Side-chain changes in a nanobody against an Stf0 family sulfotransferase

The target is an Stf0 family sulfotransferase from Tritonibacter mobilis: MGFTNRSGSNLLAAYLRACPPLAGFGEDLNPSSIRARTRAMNSQSLPDFLRDISARSADKAVVGFKTSFEQLRMLYRNNIPAMYTDGVKLIEIRREDLVAQAISYQIALQTGAWSSRIKTSSHPDPVCDPEALHSIIQGLTAAQTRMDILVERHLVDRLIVRYEDLVLEPDEILQKIGQFLGFDARDWKAERPPLERQANSTNDAFRAAFRRYLRQQAPD

The starting nanobody, numbered sequentially along the chain: EVQLQASGGGFVQPGGSLRLSCAASGSTSNLFIVGWFRQAPGKEREFVSAIFLDKTGRSYYADSVKGRFTISRDNSKNTVYLQMNSLRAEDTATYYCAPLTPDVDPDEYDYWGQGTQVTVSS

A model of the two together, with the target as the first chain:
């Protein structure tokens, strides 16, 4: 699963972990342990690591991982996907509302609330910084472009999932993912994960401030 | 492919100062924000500070370090610094620098490296 920061990747991972034929996608995999083993063991140990995970999940049809762009790029550079004749598939989550994504990112910068797993200081009043929002949006667009180029370069079998659709119609999204993975997934249902939300209700005020900034800044 | 290396940790008495360095190498063209994080043994990783590497130079601080720590950059050396003043025992941790670009998730821990140890002890 490929993603950009604040795209809803953790929500999608939680839904996928609840699917009976699937394994991985989070807490069954220790990220620090995977990273240490991958770097310490090079390409010889990465295939062994993936084989060990598959053996632990022998009652599962598919094993998945969350991956950053850089991890995915390193996998393709080392020709790891070619070792799997059953195929490797990429599920990429994107948030179409990049302004909302950038606002979430800016709030995380000011509050330190990057995830439920990173300790935060309380910050009672985050402040909109429209110049920073503009820069964040440009960075998000560039990150999506890098993924598109990687997919084209390596002929990656990819499904793009919209965060907005995942929120509104999670059953349909899971059914699409199951069909993409080769299952008869017409009866798949999303189960509400026991996750704490990081949502902030200040997004409307920040969006209004950003619109004012753009209208004052730009003759086109 | 960006590589961030934290250094400059050490032992210091309460009230002392240290300056940490985060040297960037490799593909830095997408390096947009650098963040400092810390983790004490048996504790969760905690956000410390972040700086934008664009023309704005915006900086952010956790409340626990605001007024005591200063983040800065030297673009000519591709290096970010964390000046830590008025150090306290609770600042004892391993300090990490990481890219906070849109394609990096801090929860994945893939870019944290070894970090640099800061020990504040009487």
């Amino acid at each position: 699963m490929g993603f950009t920061n604040r795209s809803g990747s953790n929500l999608l991972a939680a839904y996928l972990r609840a699917c009976p034929p699937l394994a991985g996608f989070g807490e069954d995999l220790n990220p620090s342990s995977i990273r240490a083993r991958t770097r310490a063991m090079n390409s010889q140990s990465l295939p062994d690591f993936l084989r060990d995970i598959s053996a632990r999940s022998a009652d599962k049809a598919v094993v998945g991982f969350k991956t950053s762009f850089e991890q995915l790029r390193m996998l393709y550079r080392n020709n790891i996907p070619a070792m799997y004749t059953d195929g490797v598939k990429l599920i990429e989550i994107r948030r179409e509302d990049l302004v909302a994504q950038a606002i979430s990112y800016q709030i995380a910068l000011q509050t330190g609330a990057w995830s439920s797993r990173i300790k935060t200081s309380s910050h009672p009043d985050p402040v909109c910084d429209p110049e920073a929002l503009h820069s964040i949006i440009q960075g998000l667009t560039a990150a999506q472009t890098r993924m598109d180029i990687l997919v084209e370069r390596h002929l990656v079998d990819r499904l793009i999932v919209r965060y907005e659709d995942l929120v509104l119609e999670p059953d349909e999204i899971l059914q699409k993912i199951g069909q993409f993975l080769g299952f008869d997934a017409r009866d798949w249902k999303a189960e509400r994960p026991p996750l704490e939300r990081q949502a902030n209700s200040t997004n409307d005020a920040f969006r209004a401030a950003f619109r004012r900034y753009l209208r004052q800044q730009a003759p086109d | 492919e960006v590589q961030l290396q934290a250094s400059g940790g050490g032992f210091v008495q309460p009230g002392g100062s240290l300056r940490l360095s985060c040297a960037a190498s490799g593909s830095t063209s997408n390096l947009f924000i650098v963040g400092w994080f810390r983790q004490a043994p048996g504790k969760e990783r905690e956000f410390v500070s972040a700086i934008f590497l664009d023309k704005t130079g915006r900086s952010y601080y956790a409340d626990s370090v605001k007024g005591r720590f200063t983040i800065s950059r030297d673009n000519s050396k591709n290096t970010v610094y964390l000046q830590m003043n008025s150090l306290r025992a609770e600042d004892t941790a391993t300090y990490y620098c990481a890219p906070l670009t849109p394609d990096v998730d801090p929860d994945e821990y893939d870019y944290w490296g070894q970090g640099t140890q800061v020990t504040v002890s009487s």

None of these binders has been made or tested, so every structure and binding effect below is a prediction.

Mutant 1 makes T56V and R58N in CDR2, and predicted affinity is lower than for the starting design, which remains the template. There, the binder's T56 rests against target E131, and its R58 forms salt bridges with target D129 and E131. Valine removes a hydroxyl, and asparagine is shorter than arginine and uncharged, so the pair may cover this acidic patch less well. The mutant cannot be placed reliably on the target, and neither change can be singled out.

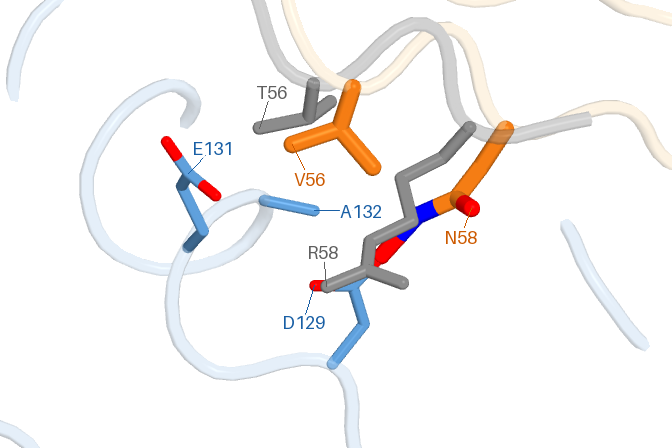
R58N and T56V near target D129, E131 and A132, with old side chains in gray, new ones in orange and target residues in blue. Throughout, dashed lines are the polar contacts of just the one model drawn; the description keeps to bonds found in a majority of the models.

Mutant 2 carries D103Y and D110T in CDR3, and predicted affinity is about the same. The binder's D103 has a salt bridge to target R146. Tyrosine replaces it with a hydrogen bond and also lies against target E70 and A143, while binder position 110 has no steady contact either way. Elsewhere, the hydrogen bonds from binder E1 to target E70 and binder N30 to target R146 disappear, so gains and losses may cancel. The template is unchanged.

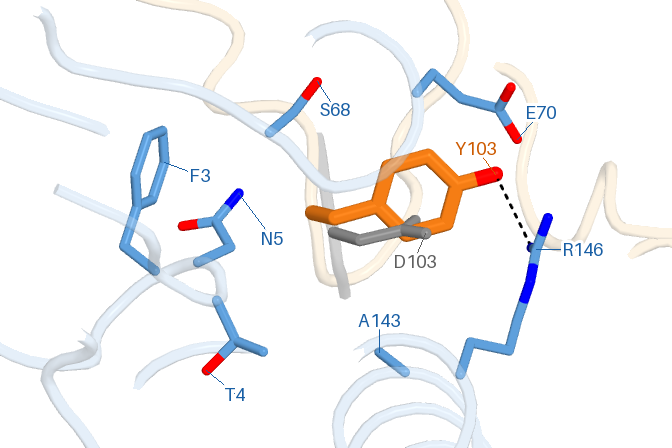
D103Y among target residues including E70, A143 and R146.

Mutant 3 combines F32Q in CDR1 with L100M, P102G and E108D in CDR3. Its predicted affinity is lower, and it is dropped. In the template, binder F32 touches target S135 and I136, L100 touches target W114, P102 sits on target G139 and L140, and E108 pairs with target K66. Losing both an aromatic ring and a rigid proline could weaken the nonpolar contact, but with no dependable structure the cause stays open.

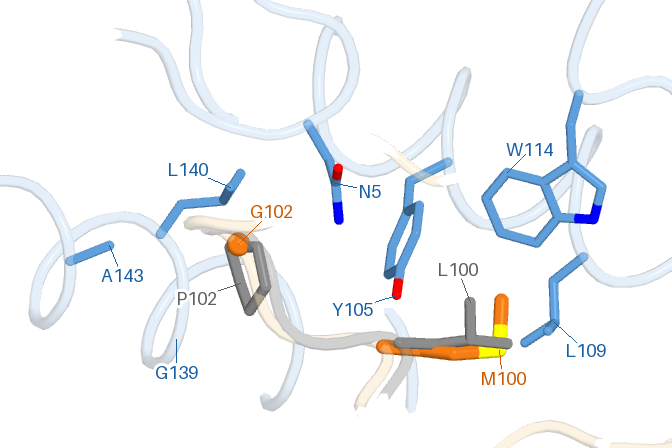
P102G and L100M with target residues including Y105, W114, G139 and L140.

Mutant 4 is F32I alone, and predicted affinity falls. Isoleucine is still hydrophobic, but it is smaller and branches near the backbone, so it probably cannot cover target S135 and I136 as the flat ring does. No clear binding arrangement emerges, and the template keeps F32.

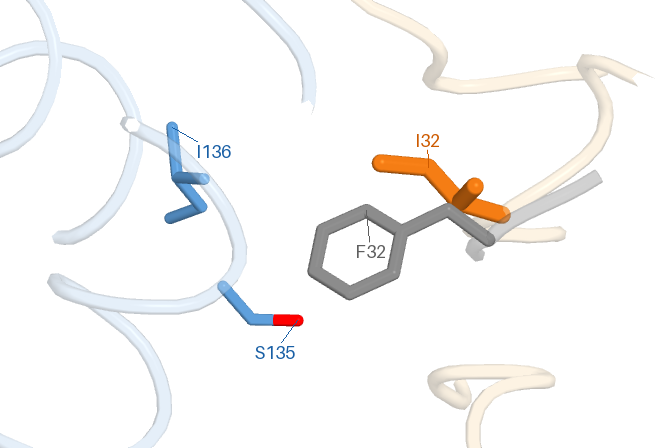
F32I beside target S135 and I136.

With I33E in CDR1 and Y109E in CDR3, mutant 5 has lower predicted affinity. The binder's I33 sits against target Y105 and L109, whereas its Y109 only grazes target S32 and R117. Putting a carboxylate on that nonpolar patch is the likelier problem, although the changes are not separated and the mutant's placement is uncertain. Neither is kept.

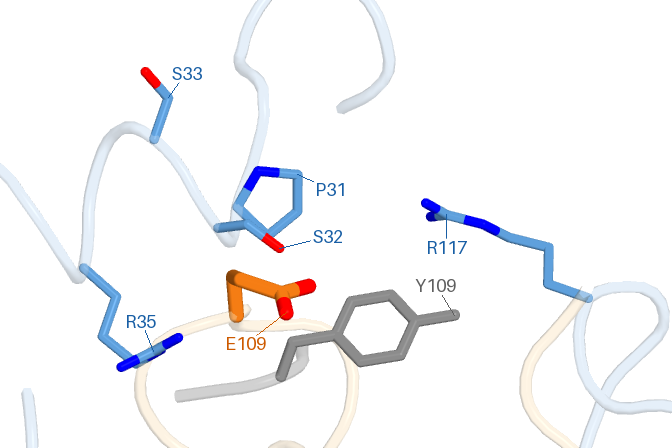
Y109E, with the mutant laid onto the template's pose, near target residues including S32, R35 and R117.

Mutant 6 brings together F32G, I33V, D54N and D110E, and predicted affinity comes out lower. The CDR1 changes remove the ring at target I136 and shorten the side chain at target Y105. In CDR2, D54N alters a hydrogen-bond partner of target S135, while binder D110 has no steady contact to lose. The missing ring would fit with mutant 4, but there is no trustworthy structure to check. The template stays.

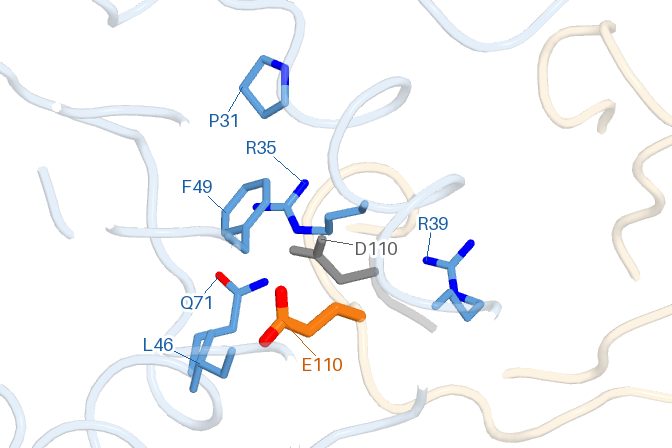
D110E with target residues including P31, R35 and Q71.

Mutant 7 is D103G, and predicted affinity is higher. The salt bridge to target R146 goes, and glycine only brushes target T4, N5 and L140. Binder N30 also loses its hydrogen bond to R146. In exchange, binder P102 gains contact with target Y105 and I136, and binder D107 with target R117. Glycine allows backbone angles that other residues find difficult, which may let CDR3 settle more closely. This becomes the template.

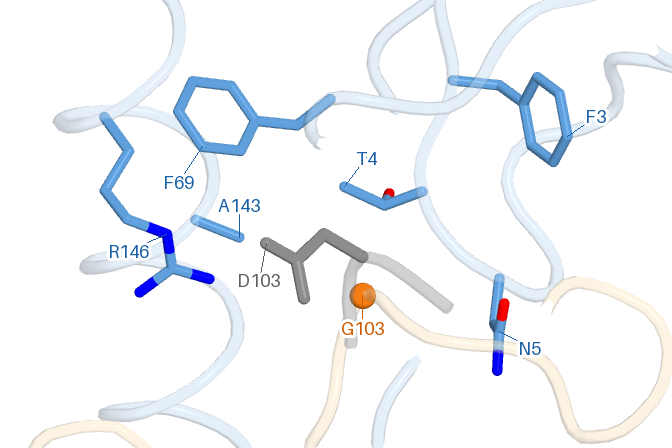
D103G near target residues including T4, N5, A143 and R146.

For mutant 8, N30D in CDR1 plus R58K in CDR2, predicted affinity rises. The binder's N30 is scarcely in contact with target R146, but aspartate makes a salt bridge to it. K58 keeps the arginine's bridges to target D129 and E131, and binder F32 now reaches target G139. The new charge pair is a tempting explanation, though this mutant does not isolate it. Both changes enter the template.

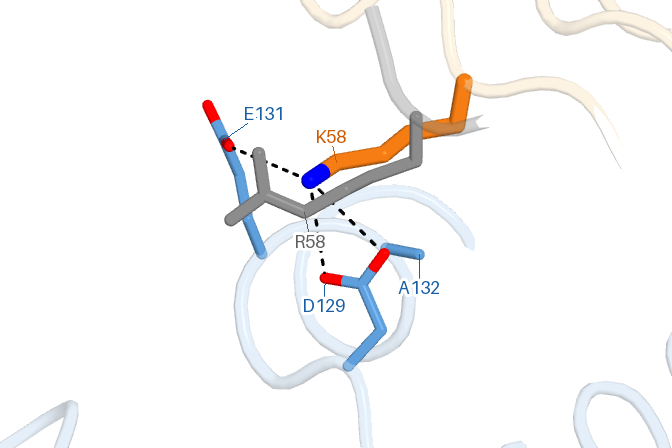
R58K with target D129, E131 and A132.

Mutant 9 has S29E in CDR1 and L100M, V104E and Y109S in CDR3, giving higher predicted affinity. Binder V104 contributes a backbone hydrogen bond to target N5, whereas glutamate lies against target S68 and hydrogen-bonds to the backbone of target F69. Binder M100 stays on target W114 but lacks the leucine's backbone bond to target Y105. The binder's E29 makes no steady contact, and its S109 only skims the surface. Binder F32 and P102 also gain contact with target I136. E104 is a plausible contributor, but the credit belongs to the set, which is carried forward whole.

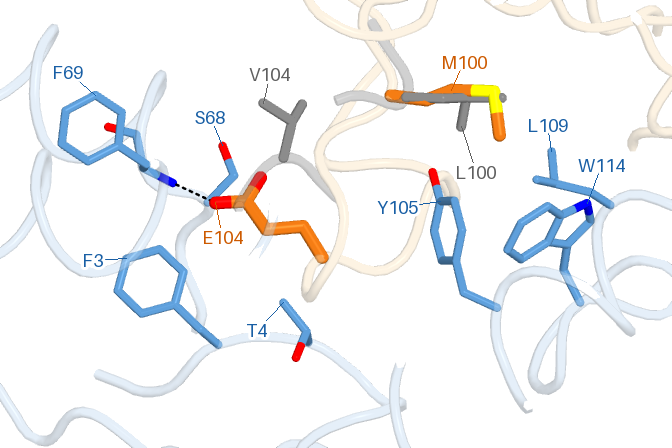
V104E and L100M, with the old binder laid onto the new pose, near target residues including S68, F69, Y105 and W114.

Mutant 10 makes E104F and S109R, and predicted affinity drops. Phenylalanine cannot make the glutamate's hydrogen bond to target F69. It lies against target W114 instead, with its backbone bonded to target N5. Binder R109 ends up near target R117, positive against positive, and the whole nanobody shifts. The lost bond, the repulsion or both could be responsible. The template keeps E104 and S109.

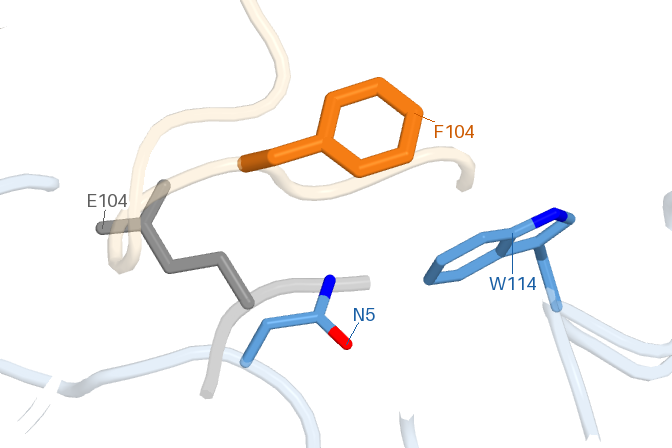
E104F, with the old binder laid onto the new pose, beside target N5 and W114.

Mutant 11, F52Y in CDR2 with D105H in CDR3, has much lower predicted affinity and is discarded. Binder F52 nestles among target L109, A132, S135 and I136, a mostly nonpolar site where an added hydroxyl may lack room or a partner. Binder D105 hydrogen-bonds to target N5, which histidine may not reproduce. The complex is too uncertain to say which matters more.

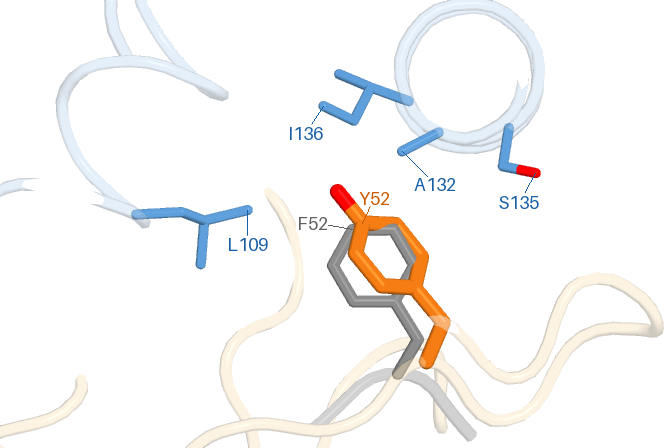
F52Y among target L109, A132, S135 and I136.

Mutant 12 is E108T in CDR3, and predicted affinity hardly moves. Binder E108 now sits close to the like-charged target E27. Threonine removes that clash, touches E27 and makes a backbone hydrogen bond to target Q71, but binder P102 loses contact with target I136. These effects may offset each other, and the change is not adopted.

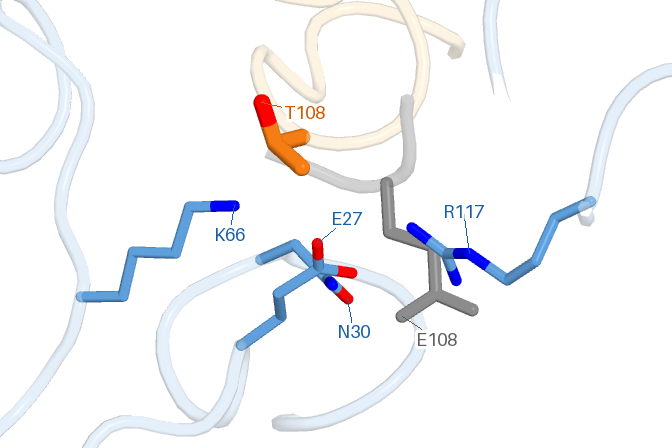
E108T near target E27, N30, K66 and R117.

Mutant 13 pairs I33N with G103K, and predicted affinity is much lower. Asparagine puts a polar group where binder I33 meets target Y105. Lysine adds a long, charged side chain and stiffens the backbone where glycine lightly touches target T4, Q101, Y105 and L140. Either could disturb binding, and no reliable structure distinguishes them. The template stands.

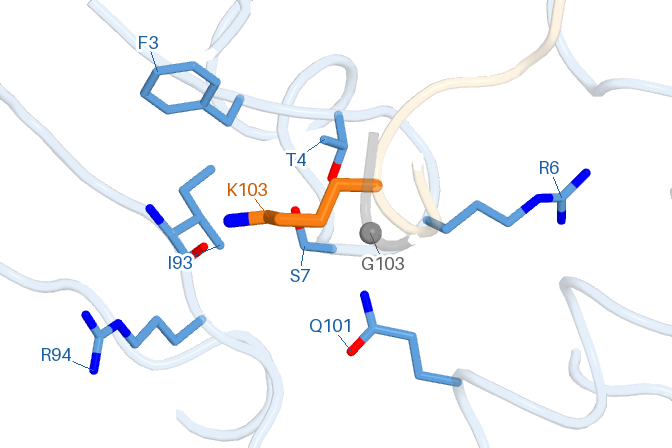
G103K, with the mutant laid onto the template's pose, near target residues including T4, R6, R94 and Q101.

Mutant 14 is the reversion D30N, which leaves predicted affinity about level. Binder D30 bridges to target R73 and R146 but is also near the acidic target E70. Asparagine gives up both attraction and repulsion while still touching R146. The charge therefore seems to add little in this template, a caution against crediting it for mutant 8. D30 is retained.

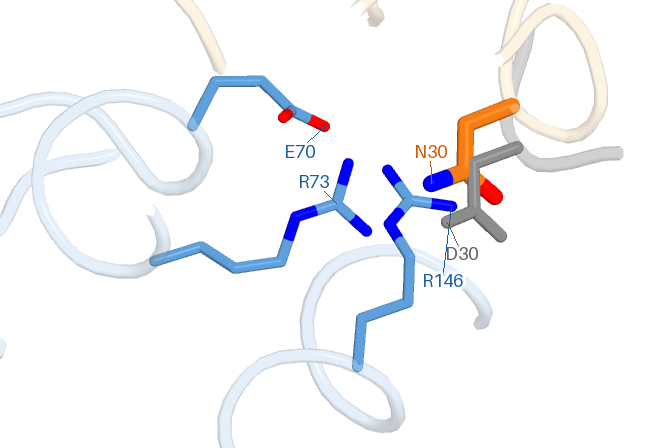
D30N with target E70, R73 and R146.

In mutant 15, K58L, predicted affinity is essentially unchanged. The salt bridges to target D129 and E131 vanish, and leucine rests against target E131 and A132. Nonpolar contact apparently compensates, which suggests that lost charge alone does not explain mutant 1. The template keeps K58.

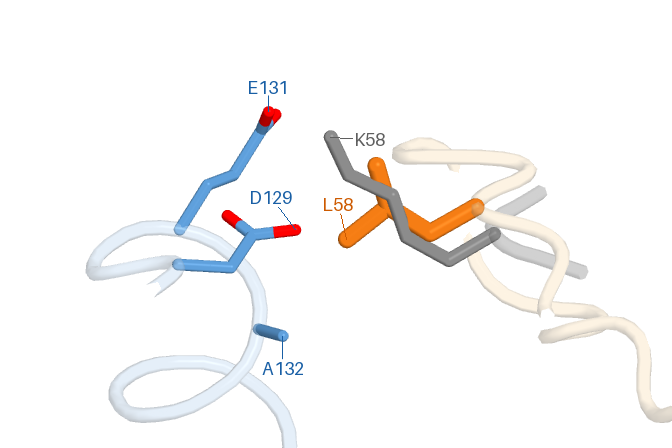
K58L beside target D129, E131 and A132.

The best design overall is mutant 9, carrying S29E, N30D, R58K, L100M, D103G, V104E and Y109S. Its predicted affinity is much higher than at the start, with moderate confidence in the modelled interface.

Its sequence is: EVQLQASGGGFVQPGGSLRLSCAASGSTEDLFIVGWFRQAPGKEREFVSAIFLDKTGKSYYADSVKGRFTISRDNSKNTVYLQMNSLRAEDTATYYCAPMTPGEDPDESDYWGQGTQVTVSS

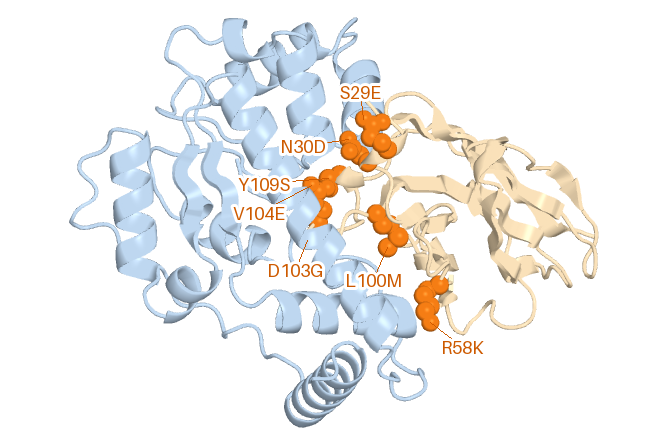
The final complex, with the target in pale blue, the binder in pale orange and side chains that differ from the start as orange spheres.

The predictions favor nonpolar coverage of the target helices bearing Y105, L109, I136 and L140, supplied by binder F32, I33, F52 and P102. The evidence is clearest for the aromatic ring at 32, since the others change only in combination. Target W114 is covered by binder F47, M100 and P106. In CDR3, the predictions prefer glycine at 103, and the best design has acidic hydrogen-bond partners at 104 and 105 for the target's F69 backbone and N5.

Charge looks more negotiable at binder positions 30, 58 and 108, where a neutral residue does about as well in each case. What the predictions suggest avoiding is a smaller side chain at binder 32 and, more tentatively, polar groups at 33 or 52, lysine at 103, and a positive charge beside target R117.